The target is a DNA-binding transcriptional regulator of the HxlR family, and the sequence shown may be only one domain of it. The binder is a 64-residue miniprotein. Nothing described here has been made or assayed: structures and binding outcomes alike are computed.

Target sequence: MPTPEPTEVELAECPVDTALSVIAGRWKGTILWRLEARPMRTGELRRSIPAVSEQMLIRHLKELVADGLVARDAEPVVPPKVTYRITDYGRTLAPVLWQLCDWGRRHAERSAVGQPSTSRPVSAASSGATNDS

Starting binder sequence: SKSPKEKRAEQLEFNMMMTQEEIDALSKSKSKKNKEAVEALKEIYAAEERNYEKVMREVAAENQ

Predicted complex (target, then binder):
Amino acid sequence: MPTPEPTEVELAECPVDTALSVIAGRWKGTILWRLEARPMRTGELRRSIPAVSEQMLIRHLKELVADGLVARDAEPVVPPKVTYRITDYGRTLAPVLWQLCDWGRRHAERSAVGQPSTSRPVSAASSGATNDS
Amino acid sequence: SKSPKEKRAEQLEFNMMMTQEEIDALSKSKSKKNKEAVEALKEIYAAEERNYEKVMREVAAENQ
């Protein structure tokens, strides 16, 4: 990744902060996790994430599309059928999300020794973590 | 090092385990929203399982 001249401030910023800002948002990681399994319409996604509102889901989907992680496919039929799918670029993020979820799950267990089952709130699912409680 | 397809198979195994954990966690709640979420997650699990089986067949073909 080329950086502009002379950008010591940019060099001092860890690229991990860029990655975190891309997936920042209460539901973005969960949305990507769902779409890795298969393409889905908004209703299917919302049903699989019970705490998310339709407005918040649509906002996050727009942001994920703008970042190139999700594609929005609108079929020219009546009524229009809109399906979201993870892009090839978004799939390069999936292994990273898996490792972050695994680390986060392990971190929560260290703080809550002897307390299985409640690794995170349902609404902020860290999908992809290992089963190691 | 493991092939890209072997790494993908491992990723799918972890995805399936995590989806099952979400199902288990939501199943403790009896709310209608959470029951609907469990049904949706079971469909996602089935898709993950089919993806895994496909990748495992491809890994087997590569080992010929």

The target site is mostly helical. It mixes nonpolar and aromatic residues (W33, A37, P95, W98, with M40 and P50 in loops) with arginines (R34, R38, R47, R91, R105) and acids (E36, E44, D102). In the starting model, two binder helices cover it. Helix 1 includes E22, which forms a salt bridge with target R34; helix 2 includes N51, whose side chain hydrogen-bonds to the backbone of target A37.

### Candidate 1: I44Y

Binder I44, on helix 2, packs against target R34 and M40. What happens when this branched aliphatic residue becomes a larger aromatic one with a hydroxyl?

Result: I44Y is predicted to impair binding, so the working design remains the starting one. The model finds no placement it can trust, leaving no new contacts to read. Tyrosine's extra bulk may not fit here.

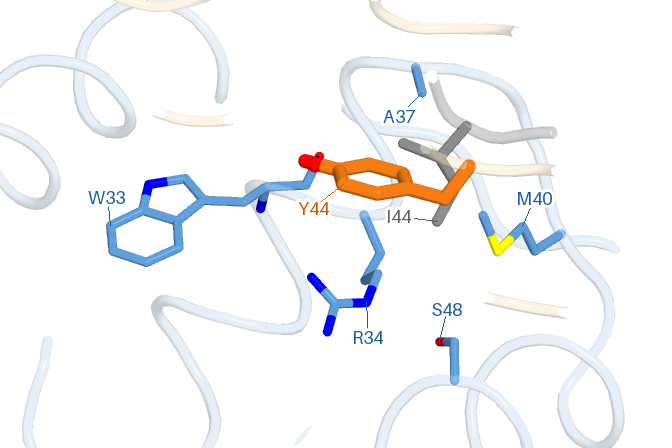
Close-up of I44Y, with the old side chain gray, the new one orange, and target residues including R34 and M40 blue. Each close-up shows one of several predicted models, with close polar atoms joined by dashes; some don't hold up in repeat predictions, and the text doesn't count them.

### Candidate 2: E43Q

Binder E43, on helix 2, makes a salt bridge with target R38. Does binding depend on that charge, or can a neutral side chain of similar size stand in?

Result: Predicted affinity is essentially unchanged, and the working design keeps E43. The binder shifts in the model, and Q43 has only slight contact with R38. Losing the charge should weaken this pairing; the contacts don't show what makes up for it.

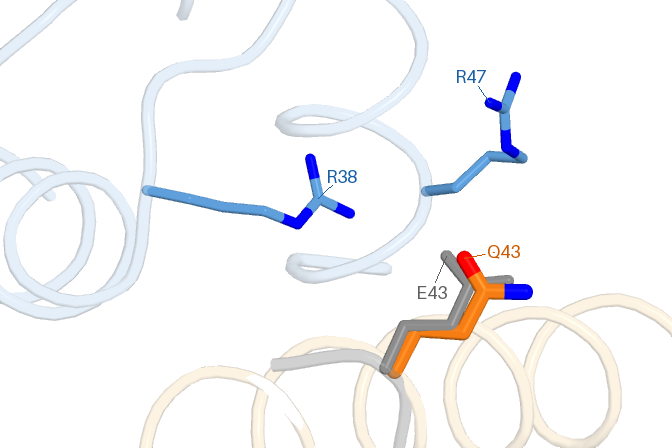
Close-up of E43Q beside target R38 and R47.

### Candidate 3: N34A and A47G

Two helix 2 substitutions arrive together. Binder N34 grazes target P50, while A47 packs against target A37 and R38. Can both side chains be trimmed?

Result: The pair is expected to be a weaker binder, and neither substitution is carried forward. No reliable pose emerges. Glycine tends to loosen helices, which may contribute, but the test cannot divide the blame between the two positions.

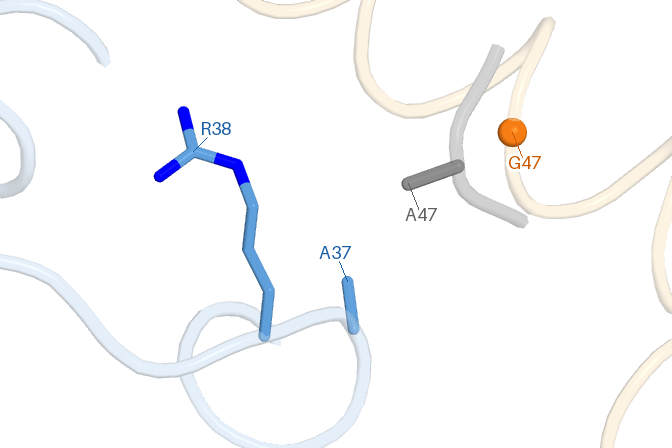
Close-up of A47G, with target A37 and R38.

### Candidate 4: L41T

Binder L41, on helix 2, packs against target R34. Would a shorter, more polar threonine serve as well?

Result: A predicted loss; L41 stays in the working design. The model cannot place this variant with confidence, so its contacts are unknown. Threonine offers less nonpolar surface than leucine, a plausible reason for the drop.

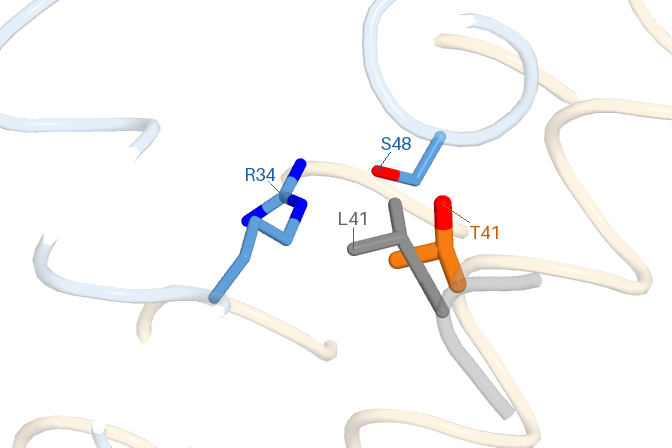
Close-up of L41T near target R34 and S48.

### Candidate 5: R8D and M17H

Both substitutions fall on helix 1. Binder R8 sits close to target R91, a pairing of like charges, and M17 has no lasting target contact. Does reversing the charge at 8, with histidine at 17, help?

Result: The double substitution is predicted to diminish binding, and the working design is unchanged. Without a dependable pose, the contacts explain little. Easing one apparent repulsion is evidently not enough here, though the effects of positions 8 and 17 remain entangled.

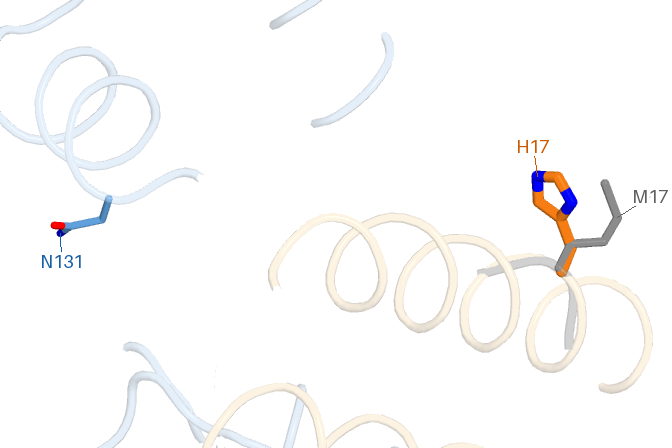
Close-up of M17H, with target N131 drawn.

### Candidate 6: A37W

Binder A37, on helix 2, is a small residue resting against target P50. Could a large aromatic side chain make more of that proline?

Result: This candidate is expected to be a weaker binder, so A37 is retained. W37 still packs against P50, but the whole pose moves: binder M18 gains target W33 and C101, while L41 loses R34. Tryptophan's size probably forces the shift.

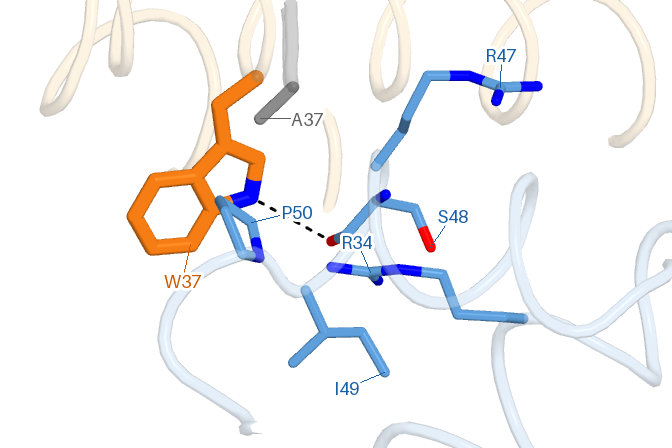
Close-up of A37W around target P50, with R34, R47, S48 and I49 also drawn.

### Candidate 7: Q11M

Binder Q11, on helix 1, hydrogen-bonds to target E36 and packs against A94 and P95. Is it worth giving up that hydrogen bond for a flexible nonpolar side chain?

Result: A predicted gain, and M11 joins the working design. The methionine keeps A94 and P95 and adds target W98. Nonpolar contact with these neighbors likely outweighs the lost hydrogen bond.

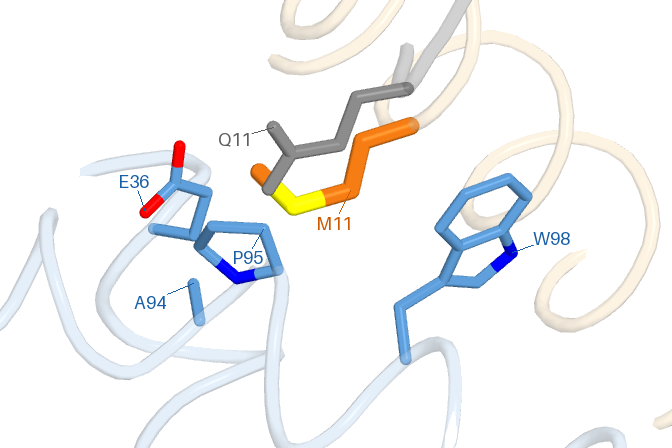
Close-up of Q11M among target E36, A94, P95 and W98.

### Candidate 8: E10D

Binder E10, on helix 1, lightly contacts target W98. Does shortening the side chain while keeping its negative charge matter?

Result: Predicted affinity holds about level, and the working design keeps E10. D10 touches W98 just as lightly, which fits a substitution that preserves charge at a marginal contact.

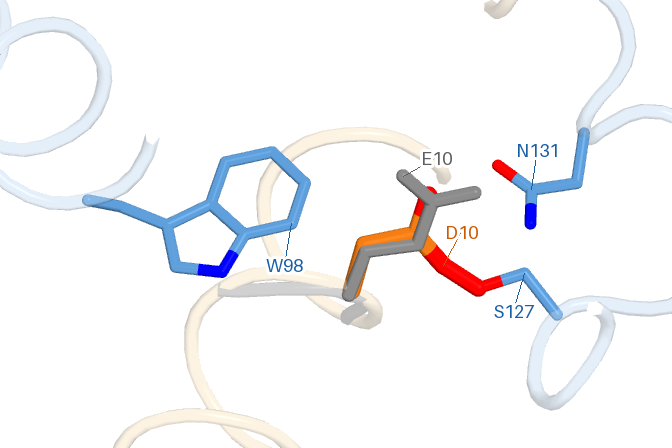
Close-up of E10D, with the old binder laid onto the new pose and target W98, S127 and N131 drawn.

### Candidate 9: E10D and A47V

The same aspartate returns on helix 1, now joined by valine at position 47 on helix 2, where binder A47 packs against target A37 and R38. Is there room for the larger side chain?

Result: Predicted affinity falls, and neither substitution is kept. V47 holds A37 but loses R38; elsewhere, N15 loses W33 and A40 loses R47, although D10 and M18 pack more closely on W98 and W33. Since E10D alone changes little, valine's added bulk is the likelier culprit, but an effect of the combination remains possible.

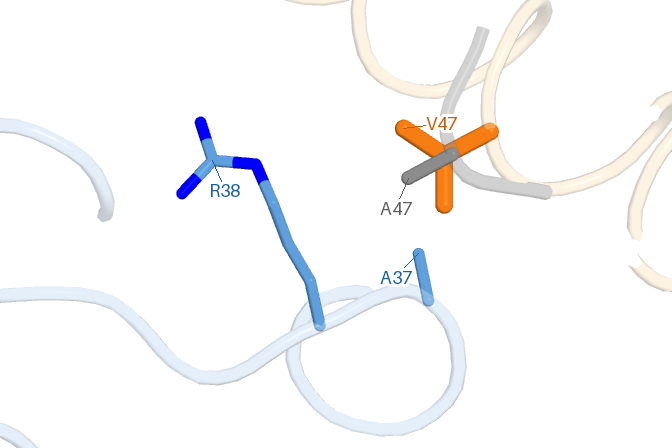
Close-up of A47V against target A37 and R38.

### Candidate 10: F14D

In the working design, binder F14, on helix 1, packs against target W33, W98 and C101. Can a small, charged residue hold this spot?

Result: F14D is predicted to impair binding, so F14 stays. D14 touches only W98. M18 picks up W33 and W98, but M11 loses A94 and W98. Aspartate probably suits this largely nonpolar patch less well than an aromatic ring.

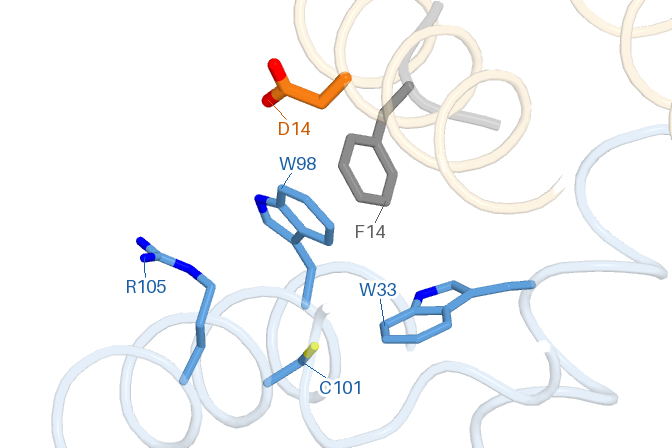
Close-up of F14D near target W33, W98, C101 and R105.

### Candidate 11: L41Y

Binder L41 on helix 2 now makes only light contact with target R34 and S48. Would a larger aromatic residue fill the space better?

Result: A large predicted loss, and the working design keeps leucine. No trustworthy pose is found. Tyrosine may simply be too bulky for this position.

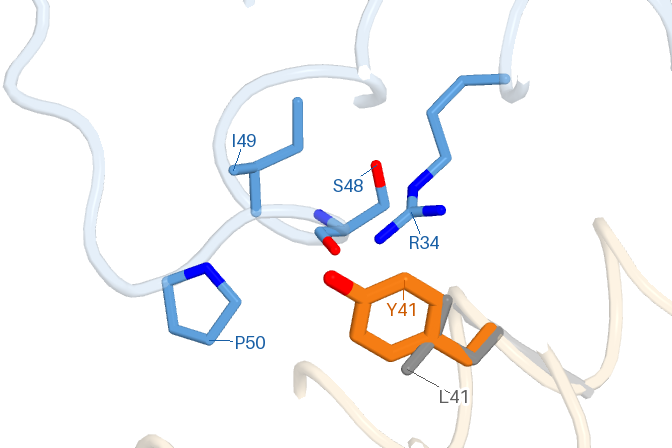
Close-up of L41Y laid onto the earlier design's pose, with target R34, S48, I49 and P50 drawn.

### Candidate 12: A40Q

Binder A40, on helix 2, packs against target R47 and S48. What does a longer, polar side chain do beside them?

Result: The substitution is predicted to boost binding, and Q40 enters the working design alongside M11. It keeps both contacts, reaches target E44 and hydrogen-bonds to R47, while N15 loses W33. Glutamine's length and polarity seem well matched to these polar neighbors.

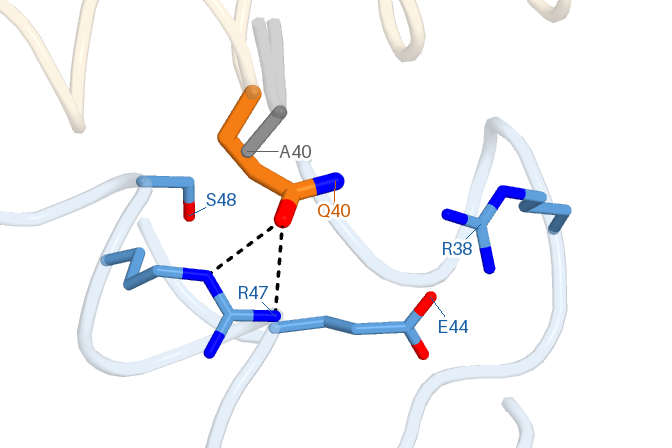
Close-up of A40Q with target R38, E44, R47 and S48.

### Candidate 13: E48T and A61E

Both substitutions lie on helix 2. Binder E48 packs against target A37; A61 has no lasting target contact. What follows from removing a charge at 48 and adding one at 61?

Result: Predicted affinity rises, and both substitutions are carried forward. Yet T48 only brushes A37, and E61 makes no steady target contact. The contacts therefore don't explain the gain, nor does this test show which substitution provides it.

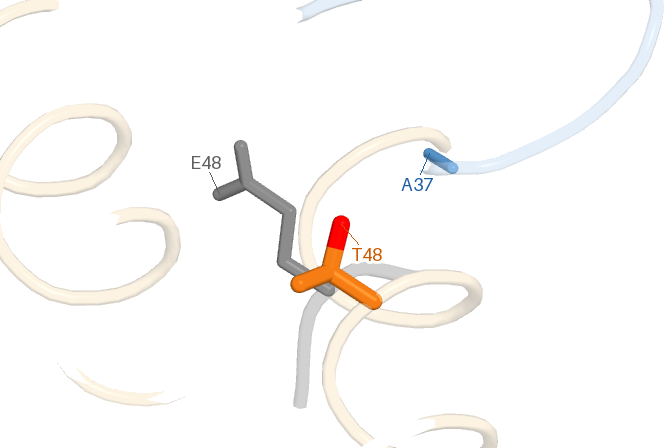
Close-up of E48T at target A37.

### Candidate 14: R8M

In the working design, binder R8 on helix 1 forms a salt bridge with target E36, despite lying near the like-charged R91. Is a neutral, nonpolar residue preferable?

Result: R8M is expected to be a weaker binder, and R8 remains. M8 has no steady target contact. Losing the attraction to E36 probably costs more than relief from R91 returns.

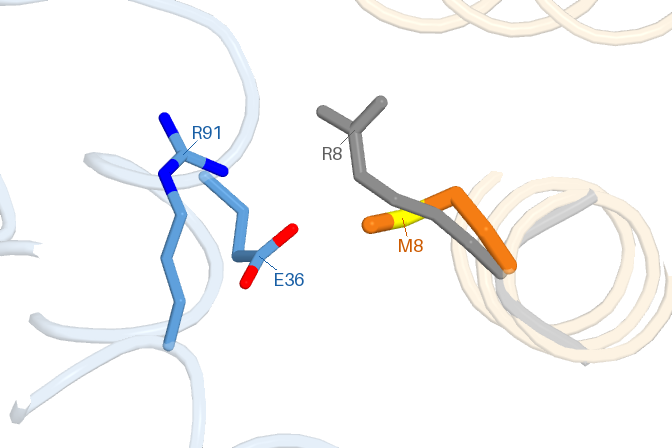
Close-up of R8M with target E36 and R91.

### Candidate 15: N15V

Binder N15, on helix 1, has light contact with target W33 and E36. Does a nonpolar side chain suit the tryptophan better?

Result: A predicted loss, so N15 is retained. V15 does pack against W33, but M18 loses target R105. That lost contact may matter, though the contacts alone don't settle why the trade is unfavorable.

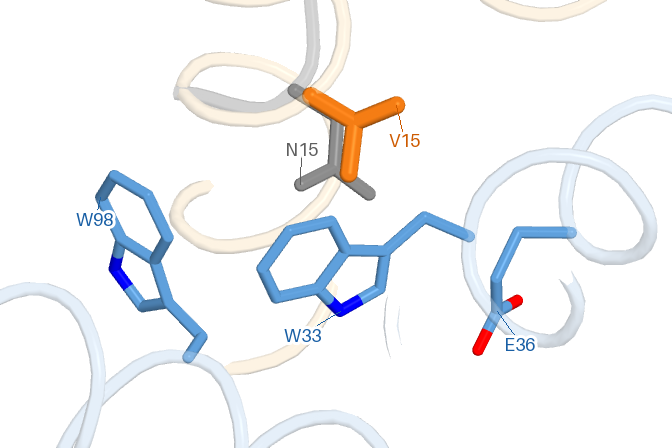
Close-up of N15V near target W33, E36 and W98.

### Candidate 16: T48E

Binder T48, on helix 2, lightly touches target A37. With E61 still present, what happens if glutamate returns at 48?

Result: T48E is predicted to diminish binding, and the working design keeps T48. E48 lightly meets W33 as well as A37, while M11 loses E36. A charge beside these nonpolar residues may be poorly suited. This reversal supports threonine's part in the earlier paired gain, leaving A61E's own effect unknown.

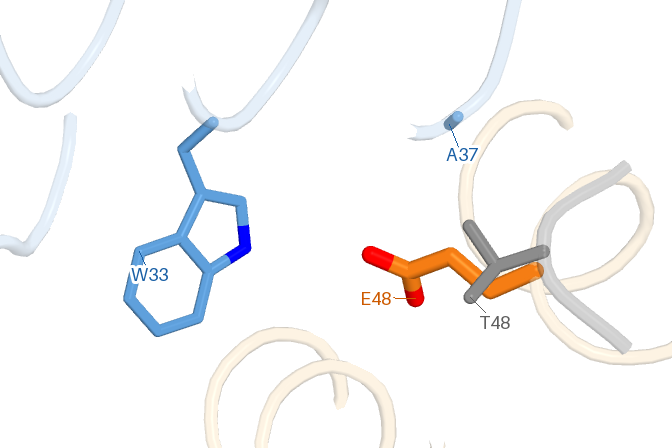
Close-up of T48E with target W33 and A37.

### The overall best

The best design carries Q11M, A40Q, E48T and A61E, and is predicted to bind far more strongly than the starting binder.

Final binder sequence: SKSPKEKRAEMLEFNMMMTQEEIDALSKSKSKKNKEAVEQLKEIYAATERNYEKVMREVAEENQ

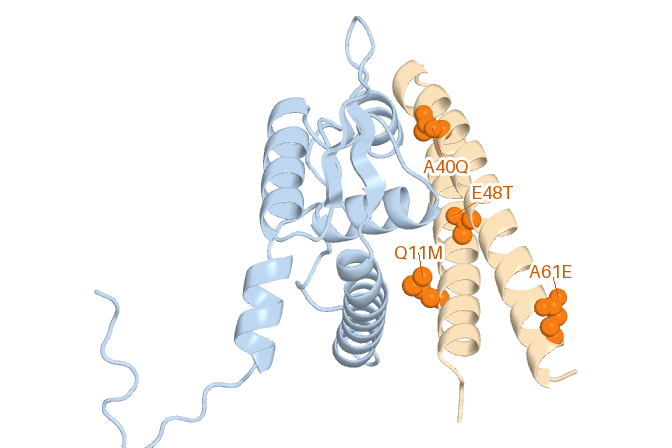
The whole final complex, with the target pale blue, the binder pale orange, and side chains that differ from the start shown as orange spheres.

### What this target wants from a binder

On helix 1, the predictions favor nonpolar side chains toward P95 and W98: methionine at 11 and phenylalanine at 14. They also favor arginine at 8, where it can pair with E36, and asparagine over valine at 15. Position 10 tolerates either acid.

On helix 2, medium-sized aliphatic residues suit 41 and 44; tyrosine is unfavorable at both, as is threonine at 41. Alanine fits 37 beside P50, where tryptophan is too disruptive. Alanine also looks best at 47, though glycine and valine were tried only in pairs. Glutamine at 40 suits the polar stretch around E44 and S48, and threonine is preferred to glutamate at 48. At 43, the salt bridge with R38 appears dispensable, since glutamine does about as well.

The broad advice is to match nonpolar surface with nonpolar side chains, keep useful charge pairs, and avoid bulk where the helices sit close. A new contact is not enough by itself: W37 and V15 both pack on the target, yet both are predicted to weaken binding.